The chemical problem at this site on the CENP-V/GFA domain-containing protein from Ascomycota is that greasy side chains lie among charged residues and exposed backbone. An antibody has to cover the former without leaving the latter short of partners.

Target: MAKGSCMCGQIGYEYTGEPATTALCHCTDCQKWTGAAYTSNVVVPRTSFKVTKGSPKDYDAVGASGKINKHWFCGTCGSSLYTELEIMPDVTCVKSGGLDGGAANHDIKVEVG

Starting antibody Fv: VH: QVQLQESGPGLVKPSETLSLTCTVSGFSVSGNDLHWVRQAPGKGLEWLGVIYSSGRTDYNTPFTSRLTISVDTSKNQFSLKLSSVTAADTAVYYCARELDFALDHWGQGTLVTVSS VL: EIVLTQSPDFQSVTPKEKVTITCRASQSVFNLVHWYQQKPDQSPKLLIKHAKTLASGIPSRFSGSGSGTDFTLTINSLEAEDAATYYCQQSLYSLKTFGQGTKLEIK

Structure prediction before any mutation:
Amino acid sequence: MAKGSCMCGQIGYEYTGEPATTALCHCTDCQKWTGAAYTSNVVVPRTSFKVTKGSPKDYDAVGASGKINKHWFCGTCGSSLYTELEIMPDVTCVKSGGLDGGAANHDIKVEVG
Amino acid sequence: QVQLQESGPGLVKPSETLSLTCTVSGFSVSGNDLHWVRQAPGKGLEWLGVIYSSGRTDYNTPFTSRLTISVDTSKNQFSLKLSSVTAADTAVYYCARELDFALDHWGQGTLVTVSS
Amino acid sequence: EIVLTQSPDFQSVTPKEKVTITCRASQSVFNLVHWYQQKPDQSPKLLIKHAKTLASGIPSRFSGSGSGTDFTLTINSLEAEDAATYYCQQSLYSLKTFGQGTKLEIK
Repeated sequence: MAKGSCMCGQIGYEYTGEPATTALCHCTDCQKWTGAAYTSNVVVPRTSFKVTKGSPKDYDAVGASGKINKHWFCGTCGSSLYTELEIMPDVTCVKSGGLDGGAANHDIKVEVG
Repeated sequence: QVQLQESGPGLVKPSETLSLTCTVSGFSVSGNDLHWVRQAPGKGLEWLGVIYSSGRTDYNTPFTSRLTISVDTSKNQFSLKLSSVTAADTAVYYCARELDFALDHWGQGTLVTVSS
Repeated sequence: EIVLTQSPDFQSVTPKEKVTITCRASQSVFNLVHWYQQKPDQSPKLLIKHAKTLASGIPSRFSGSGSGTDFTLTINSLEAEDAATYYCQQSLYSLKTFGQGTKLEIK
């Protein structure tokens, strides 16, 4: 059981079980969205992830192939929370910086971008 | 029409540097992830490396000290340099474009023979 | 390092029959497995992406299935032009890997 929230606390979420993997993404969309050099991700089964408080807002980034990368964030404070990739429909990519205890608790197994 | 075409010398002497260029059309080298793959005669496909649209590179482990992949946006080209070659580097070399993690377009390949 | 093991290495097949080729990954790669066809003296061609999605221009007799570690390429009614070597490839991990290949010949 791991829990996270946005900066202002209006959005809360959790996932159960162990992550399927952990990844850094260096793509320019991740950089633009977060203002960081890369995103740090905990990739979990979509069925194991739940928003428990509040309602995040979404933004659809369209890749070169026309596939959608849905970006979920707090409409109040702007915190980047998780993404849902059309090409990987069975997982949710949680931005580990929003997790309780922060990103440092996750050994990175994969880098992409 | 998306198209990739490899070019470079077909014969390279041992210990020298193998240098290949991939010229692309129908898309820009900037904004795309671009790969090199090779195939020794009668053997399977061997992934060499990628240059991402960000400029980052990833190289297959045996090649990390010898391989350089770079782009030339003004010519819409990207290139491979493989230093200190031996006969084991004799292969057909392919360039390929990645879209959504898959290599959706490949060049025709160019045979490079490493021989004295 | 992710190892992809294909089976069989070689198969001689009668036209019109169903062919199944498997690819097993040494650890989960989700749905990020792709299949390529390579005819003699030609470059590889993308057949199936993301385990199950047919690439543009590929005949519907080709299909893909699987997720995680076990993947299958199926040719439902083999045509003579399908004589080729087939490769699976994973693209989840930064070090991309190919299976060793499966050669199909026509009887």

Numbering is sequential along each chain, not by an antibody scheme. All structures here are modeled, so every binding verdict is a prediction rather than a measurement.

## Variant 1: light-chain 50 and 93

The predicted outcome of light-chain His50→Ala with Tyr93→Trp is a gain in binding. In CDR-L2, alanine still touches target Ile87, while in CDR-L3 the larger indole keeps target Val110 and reaches Thr21. Heavy-chain Phe101 also picks up target Leu85. Broader nonpolar coverage may help, though this pair cannot apportion the credit. Both changes carry forward.

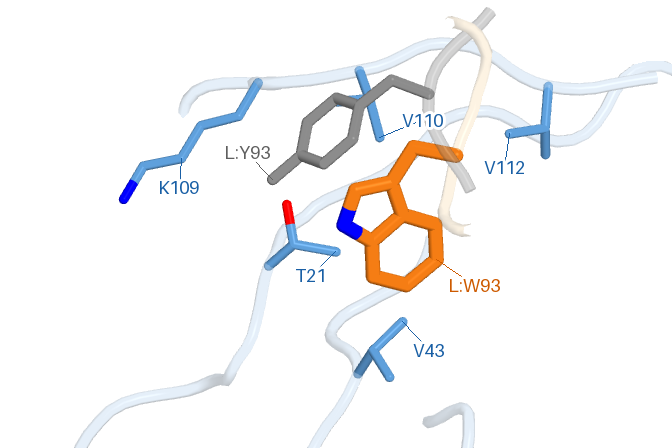
Light-chain Tyr93→Trp, with the old side chain gray, the new one orange, and target residues including Thr21 and Val110 blue. Here and below, any dashes link polar atoms that lie close in one sampled model; the discussion ignores those that don't recur across predictions.

## Variant 2: light-chain 53

Per the model, light-chain Thr53→Glu probably enhances recognition of the target. The CDR-L2 threonine only grazes target Lys67, whereas glutamate has the length and charge to form a salt bridge with it, the likely source of the gain. Heavy-chain Asp100 now meets that lysine too. This change is kept.

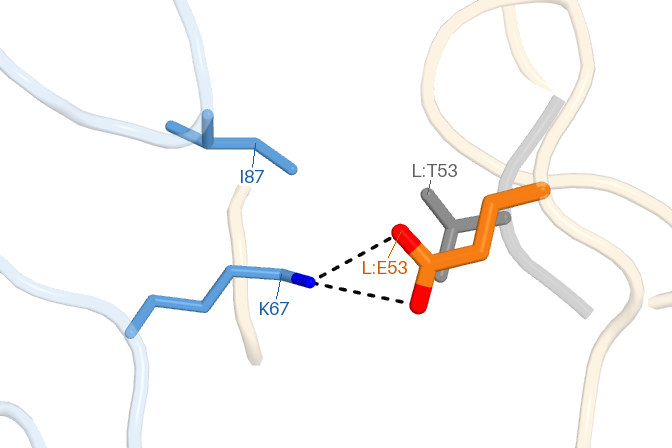
Light-chain Thr53→Glu beside target Lys67 and Ile87.

## Variant 3: light-chain 50

For the light-chain Ala50→His variant, the interface is predicted to bind worse than in the best design so far. Either residue contacts target Ile87, but with histidine back, heavy-chain Leu99 loses target Ala64 and heavy-chain Asp100 loses target Lys67. The bulkier ring may disturb how CDR-H3 sits, and alanine stays.

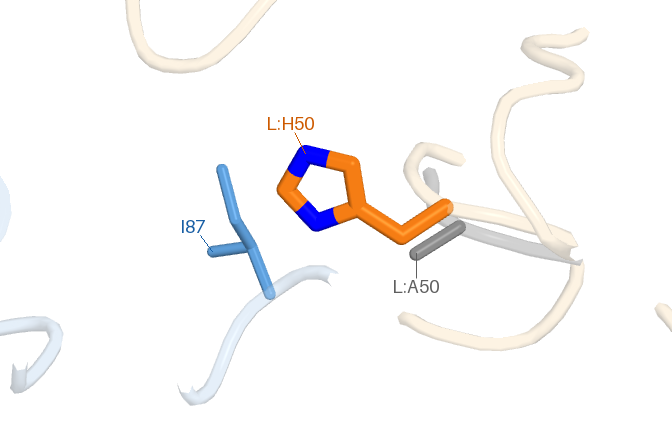
Light-chain Ala50→His beside target Ile87.

## Variant 4: heavy-chain 100, light-chain 32

With heavy-chain Asp100→Leu and light-chain Leu32→Arg, this binder is expected to hold the target far more loosely. No reliable pose emerges, so only the old contacts offer clues. Leucine cannot replace the CDR-H3 aspartate's hydrogen bond to target Ser65, and arginine puts a charge where CDR-L1 rests against nonpolar target Met88. Neither is kept.

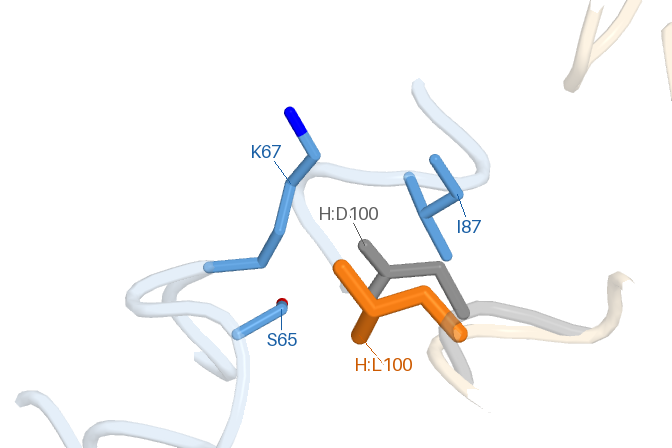
Heavy-chain Asp100→Leu, laid onto the earlier design's pose, near target Ser65, Lys67 and Ile87.

## Variant 5: light-chain 32

The computed outcome of light-chain Leu32→Ile is no real change in binding. Both isomers lie against target Met88, suggesting that this nonpolar contact tolerates different branching. Leucine stays.

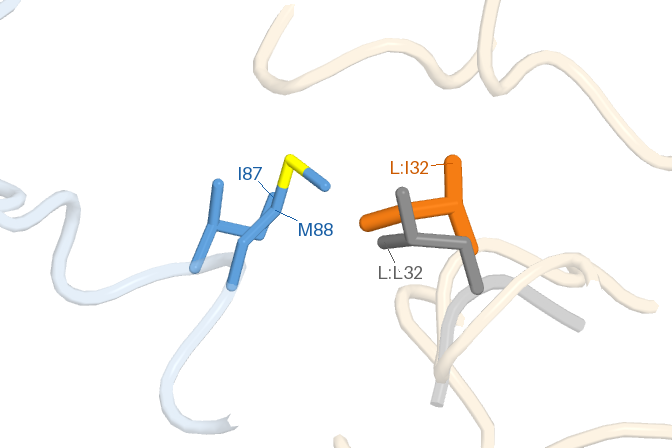
Light-chain Leu32→Ile beside target Ile87 and Met88.

## Variant 6: heavy-chain 52 and 56

Per the model, heavy-chain Tyr52→Phe with Arg56→Ala probably impairs recognition. Within CDR-H2, phenylalanine extends the ring's contact from target Gly113 to His26, Glu111 and Val112. Alanine, however, hardly reaches target His26 and lacks arginine's hydrogen bond to the Gly113 backbone, which heavy-chain Ser54 also releases. New bonds from heavy-chain Asp33 and Ser53 to the target backbone apparently do not compensate. The pair is dropped.

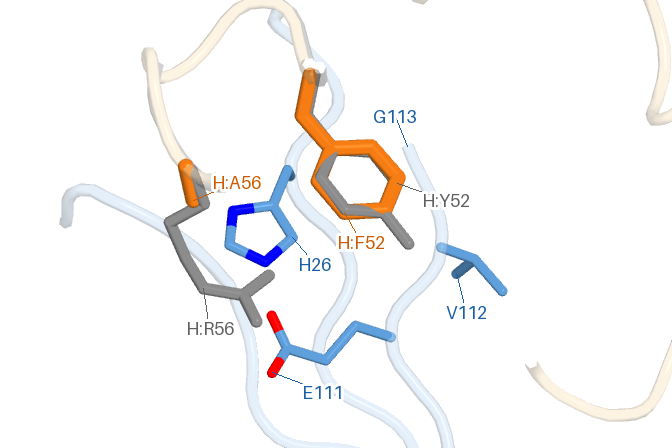
Heavy-chain Tyr52→Phe and Arg56→Ala near target His26 and Gly113, with the old binder laid onto the new pose.

## Variant 7: heavy-chain 52, light-chain 53

For the variant with heavy-chain Tyr52→Phe and light-chain Glu53→Tyr, the modeled interface binds worse. Phenylalanine adds target Val112, and heavy-chain Arg56 gains a salt bridge to target Glu111. The new tyrosine lies against target Lys67 and Ile87 but cannot pair with the lysine's charge, a loss that plausibly outweighs those gains. Neither change stays.

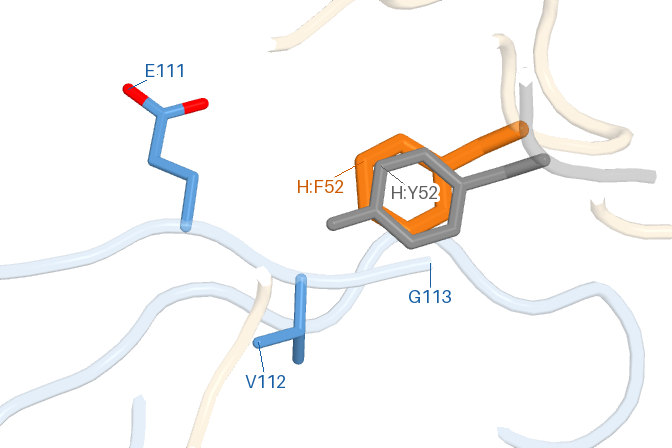
Heavy-chain Tyr52→Phe beside target Glu111, Val112 and Gly113.

## Variant 8: heavy-chain 102, light-chain 30

With heavy-chain Ala102→Tyr and light-chain Phe30→Leu, the antibody is predicted to bind more tightly. Tyrosine reaches target Ile87 from a CDR-H3 position that had no stable contact. In CDR-L1, leucine keeps target Ala20 and Val91 but gives up Met88. Heavy-chain Tyr52 adds target Val112, and heavy-chain Arg56 forms a salt bridge with target Glu111, although some packing elsewhere is lost. Extra cover on target Ile87, a better fit for the smaller leucine, or both could be responsible. Both changes carry forward.

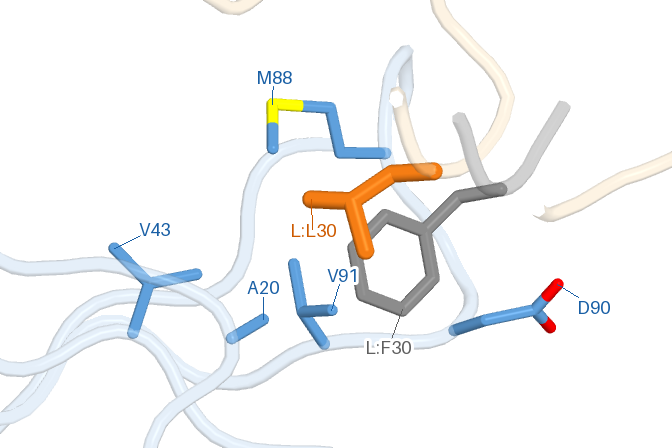
Light-chain Phe30→Leu among target Ala20, Val43, Met88 and Val91.

## Variant 9: light-chain 30 and 94

The predicted outcome of light-chain Leu30→Met with Ser94→Arg is a large loss of binding. Methionine trades target Ala20 for Val43 and Met88. In CDR-L3, serine's hydrogen bond to the target Glu111 backbone gives way to a backbone-to-backbone bond, with arginine leaning on that residue. Heavy-chain Tyr52, Ser54 and Arg56 each lose contact along target Glu111 to Gly113, so the added bulk may unsettle CDR-H2. Both changes are discarded.

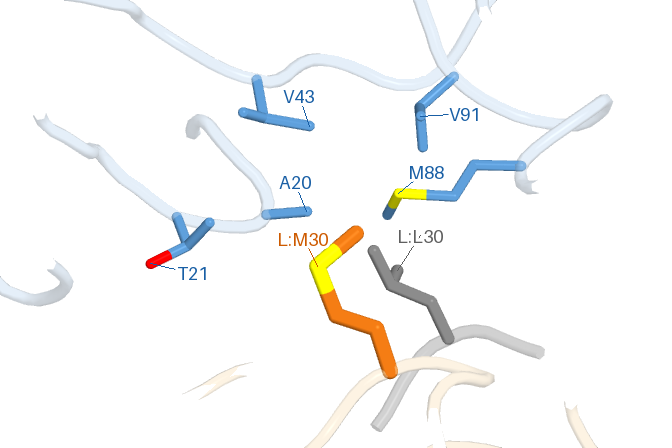
Light-chain Leu30→Met among target Ala20, Val43, Met88 and Val91.

## Variant 10: heavy-chain 99 and 101

Per the model, heavy-chain Leu99→Phe with Phe101→Asn probably impairs recognition severely, and the complex cannot be placed with confidence. A rigid ring may not fit where the CDR-H3 leucine meets target Ala64 and Ser65, and small, polar asparagine seems a poor cover for target Ile87 and Met88. Neither is kept.

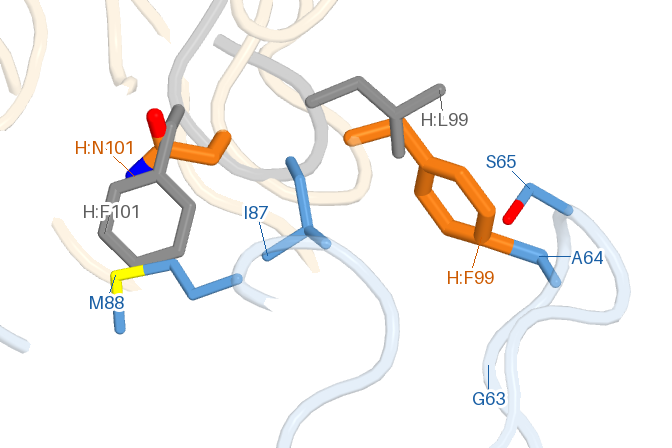
Heavy-chain Leu99→Phe and Phe101→Asn near target Ala64, Ser65, Ile87 and Met88.

## Variant 11: heavy-chain 52 and 98

For the heavy-chain Tyr52→Arg and Glu98→Gln variant, the computed interface binds worse. Arginine hydrogen-bonds to the target Gly113 backbone but loses the ring's contact with Val112, and heavy-chain Asp100 no longer packs against target Ser65. Heavy-chain position 98 has no lasting target contact in either form, so contacts cannot explain its part. The pair is dropped.

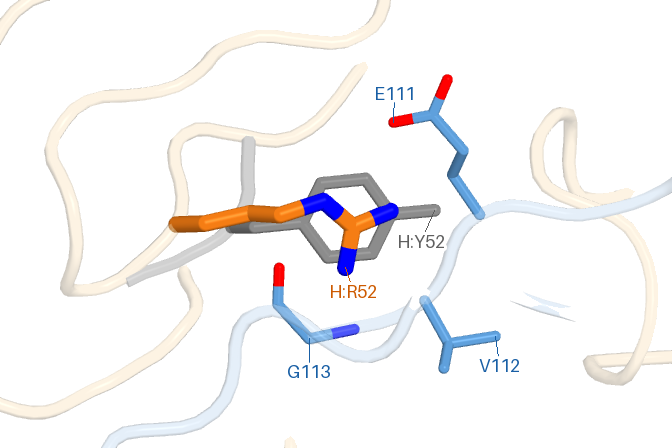
Heavy-chain Tyr52→Arg beside target Glu111, Val112 and Gly113.

## Variant 12: heavy-chain 52 and 54

With heavy-chain Tyr52→Phe and Ser54→Asp, expect much looser binding. The serine's hydrogen bond to the target Gly113 backbone disappears, aspartate merely brushes target His26, and the ring loses target Val112. Heavy-chain Arg56 and light-chain Ser94 also lose their bonds to the target backbone. A carboxylate may be unwelcome near acidic target Glu111, though the missing tyrosine hydroxyl could matter too. Neither change stays.

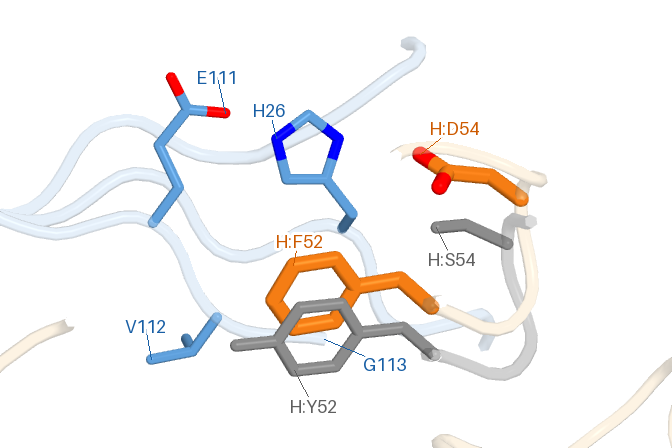
Heavy-chain Tyr52→Phe and Ser54→Asp near target His26, Glu111 and Gly113.

## Variant 13: heavy-chain 56 and 99

The modeled outcome of heavy-chain Arg56→Lys with Leu99→Tyr is a large loss of binding, with no trustworthy pose. Lysine keeps the charge but may not engage target Glu111 and the Gly113 backbone together as arginine does. Tyrosine again puts a ring at the position facing target Ala64 and Ser65. Either could be costly, and both are discarded.

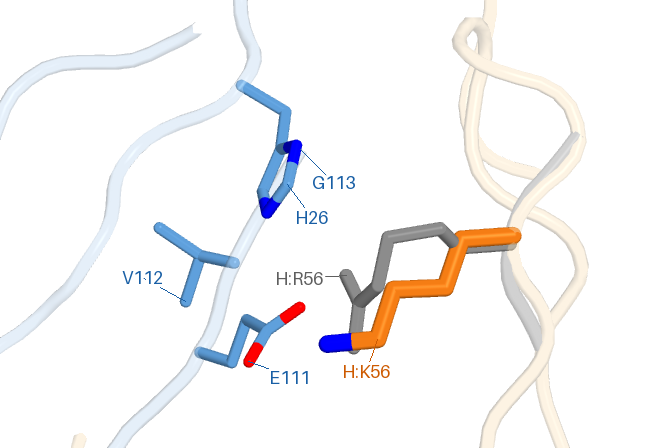
Heavy-chain Arg56→Lys, laid onto the earlier design's pose, near target His26, Glu111 and Gly113.

## Variant 14: heavy-chain 101, light-chain 92

Per the model, heavy-chain Phe101→Leu with light-chain Leu92→Phe probably weakens recognition. The new leucine holds target Ile87 but loses Met88, while the new CDR-L3 ring firms up a glancing contact with target Thr21. Light-chain Leu32 replaces light-chain Ala50 against target Ile87. Reduced cover on that nonpolar loop is a plausible cause, and the pair is dropped.

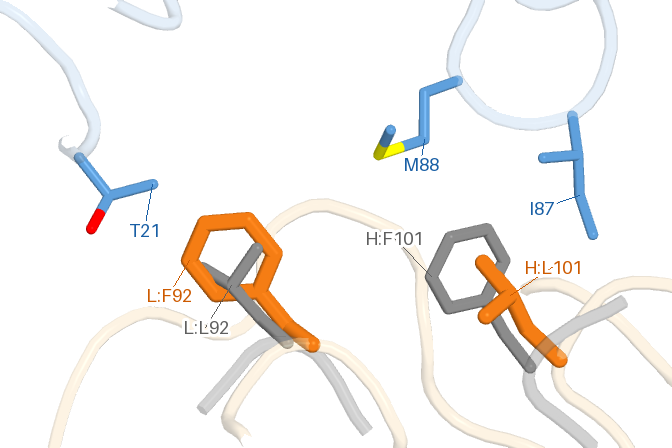
Light-chain Leu92→Phe and heavy-chain Phe101→Leu with target Thr21, Ile87 and Met88.

## Variant 15: light-chain 31 and 94

For the light-chain Asn31→Tyr and Ser94→Tyr variant, the interface is predicted to bind far worse. The original residues hydrogen-bond to the target backbone at Ile87 and Glu111, respectively. Tyrosines are probably too long to reproduce those bonds, although there is no dependable pose to check. Neither is kept.

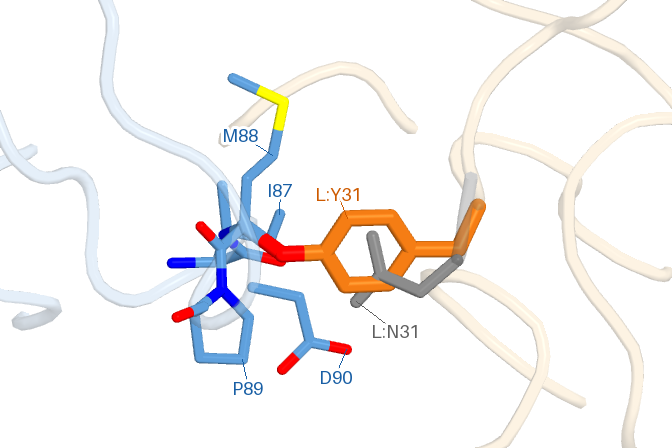
Light-chain Asn31→Tyr beside target Ile87, Met88, Pro89 and Asp90.

## Variant 16: light-chain 53 and 93

With light-chain Glu53→Thr and Trp93→Tyr, both returns to starting residues, the modeled antibody binds more loosely. The salt bridge to target Lys67 goes, leaving that residue near the like charge of light-chain Lys49, so glutamate may also be offsetting repulsion. Tyrosine keeps target Val110 but loses Thr21 and Lys109, and CDR-H2 sheds contacts as well. Glutamate and tryptophan stay.

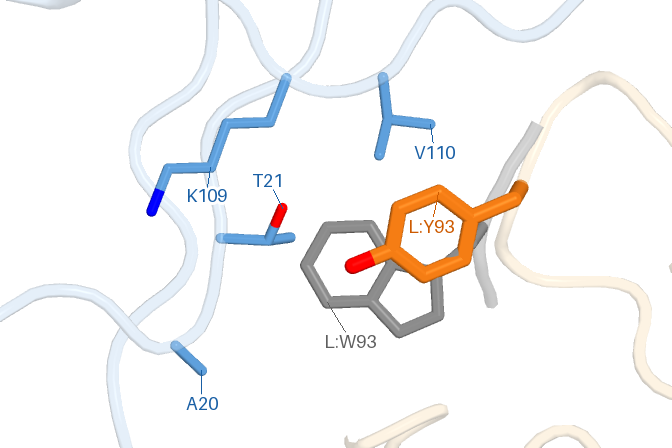
Light-chain Trp93→Tyr beside target Thr21, Lys109 and Val110.

## Variant 17: heavy-chain 56, light-chain 94

The predicted outcome of heavy-chain Arg56→Lys with light-chain Ser94→Trp is a loss of binding. Lysine only skims target His26, without arginine's bonds to Glu111 and Gly113. Tryptophan rests on target Glu111 and bonds to it backbone to backbone, while heavy-chain Ser54 loses its hydrogen bond. Extra packing by heavy-chain Phe101 and light-chain Leu30 seemingly cannot replace the lost polar network. Neither change stays.

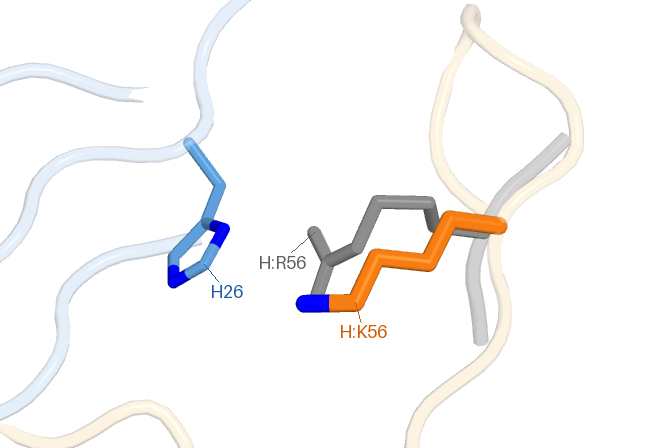
Heavy-chain Arg56→Lys near target His26, with the old binder laid onto the new pose.

## Variant 18: heavy-chain 52, light-chain 92

Per the model, heavy-chain Tyr52→His with light-chain Leu92→Thr probably leaves recognition intact. Histidine keeps a ring against target Gly113 while losing Val112, and threonine, like leucine, makes only marginal contact around target Val110. Both positions seem to have some latitude, but the pair is not adopted.

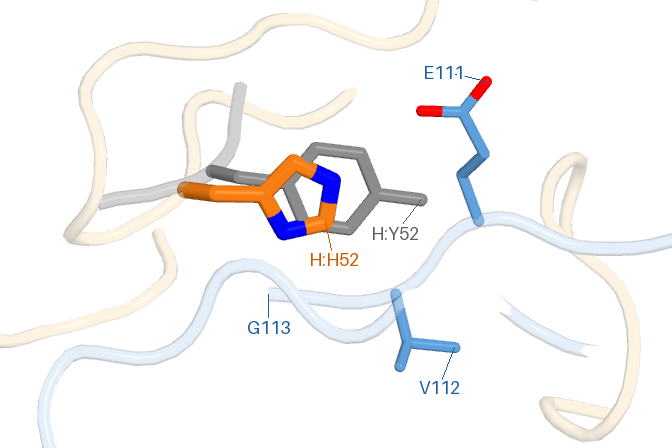
Heavy-chain Tyr52→His beside target Glu111, Val112 and Gly113.

## What the predictions favor

The best design overall is variant 8, predicted to bind far better than the start, with moderate confidence in its modeled interface. It carries heavy-chain Ala102→Tyr and light-chain Phe30→Leu, His50→Ala, Thr53→Glu and Tyr93→Trp.

Final design: VH: QVQLQESGPGLVKPSETLSLTCTVSGFSVSGNDLHWVRQAPGKGLEWLGVIYSSGRTDYNTPFTSRLTISVDTSKNQFSLKLSSVTAADTAVYYCARELDFYLDHWGQGTLVTVSS VL: EIVLTQSPDFQSVTPKEKVTITCRASQSVLNLVHWYQQKPDQSPKLLIKAAKELASGIPSRFSGSGSGTDFTLTINSLEAEDAATYYCQQSLWSLKTFGQGTKLEIK

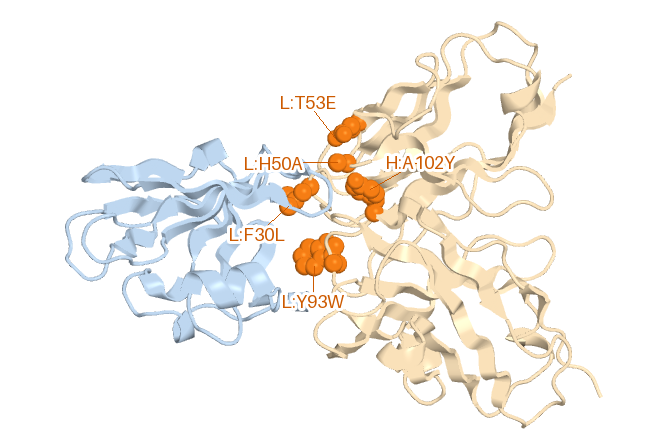
The whole final complex, target pale blue and binder pale orange, with side chains that differ from the start as orange spheres.

The predictions favor nonpolar cover over target Ile87 and Met88, from aromatics at heavy-chain 101 and 102, leucine or isoleucine at light-chain 32, and a small residue at light-chain 50. Alongside, light-chain Leu30 covers target Ala20 and Val91, and light-chain Trp93 spans target Thr21, Lys109 and Val110.

Around that packing, they favor matched charges: light-chain Glu53 for target Lys67 and heavy-chain Arg56 for target Glu111. Short polar side chains at heavy-chain 54 and 100 and light-chain 31 and 94 supply hydrogen bonds, mostly to the target backbone.

They argue against rings at heavy-chain 99, bulk at light-chain 31, 50 or 94, charge at light-chain 32 or heavy-chain 54, and replacing heavy-chain Arg56, Asp100 or Phe101. Only light-chain Ala50, Glu53 and the tolerance for Ile32 are tested alone, so the rest is inferred from paired changes and modeled contacts.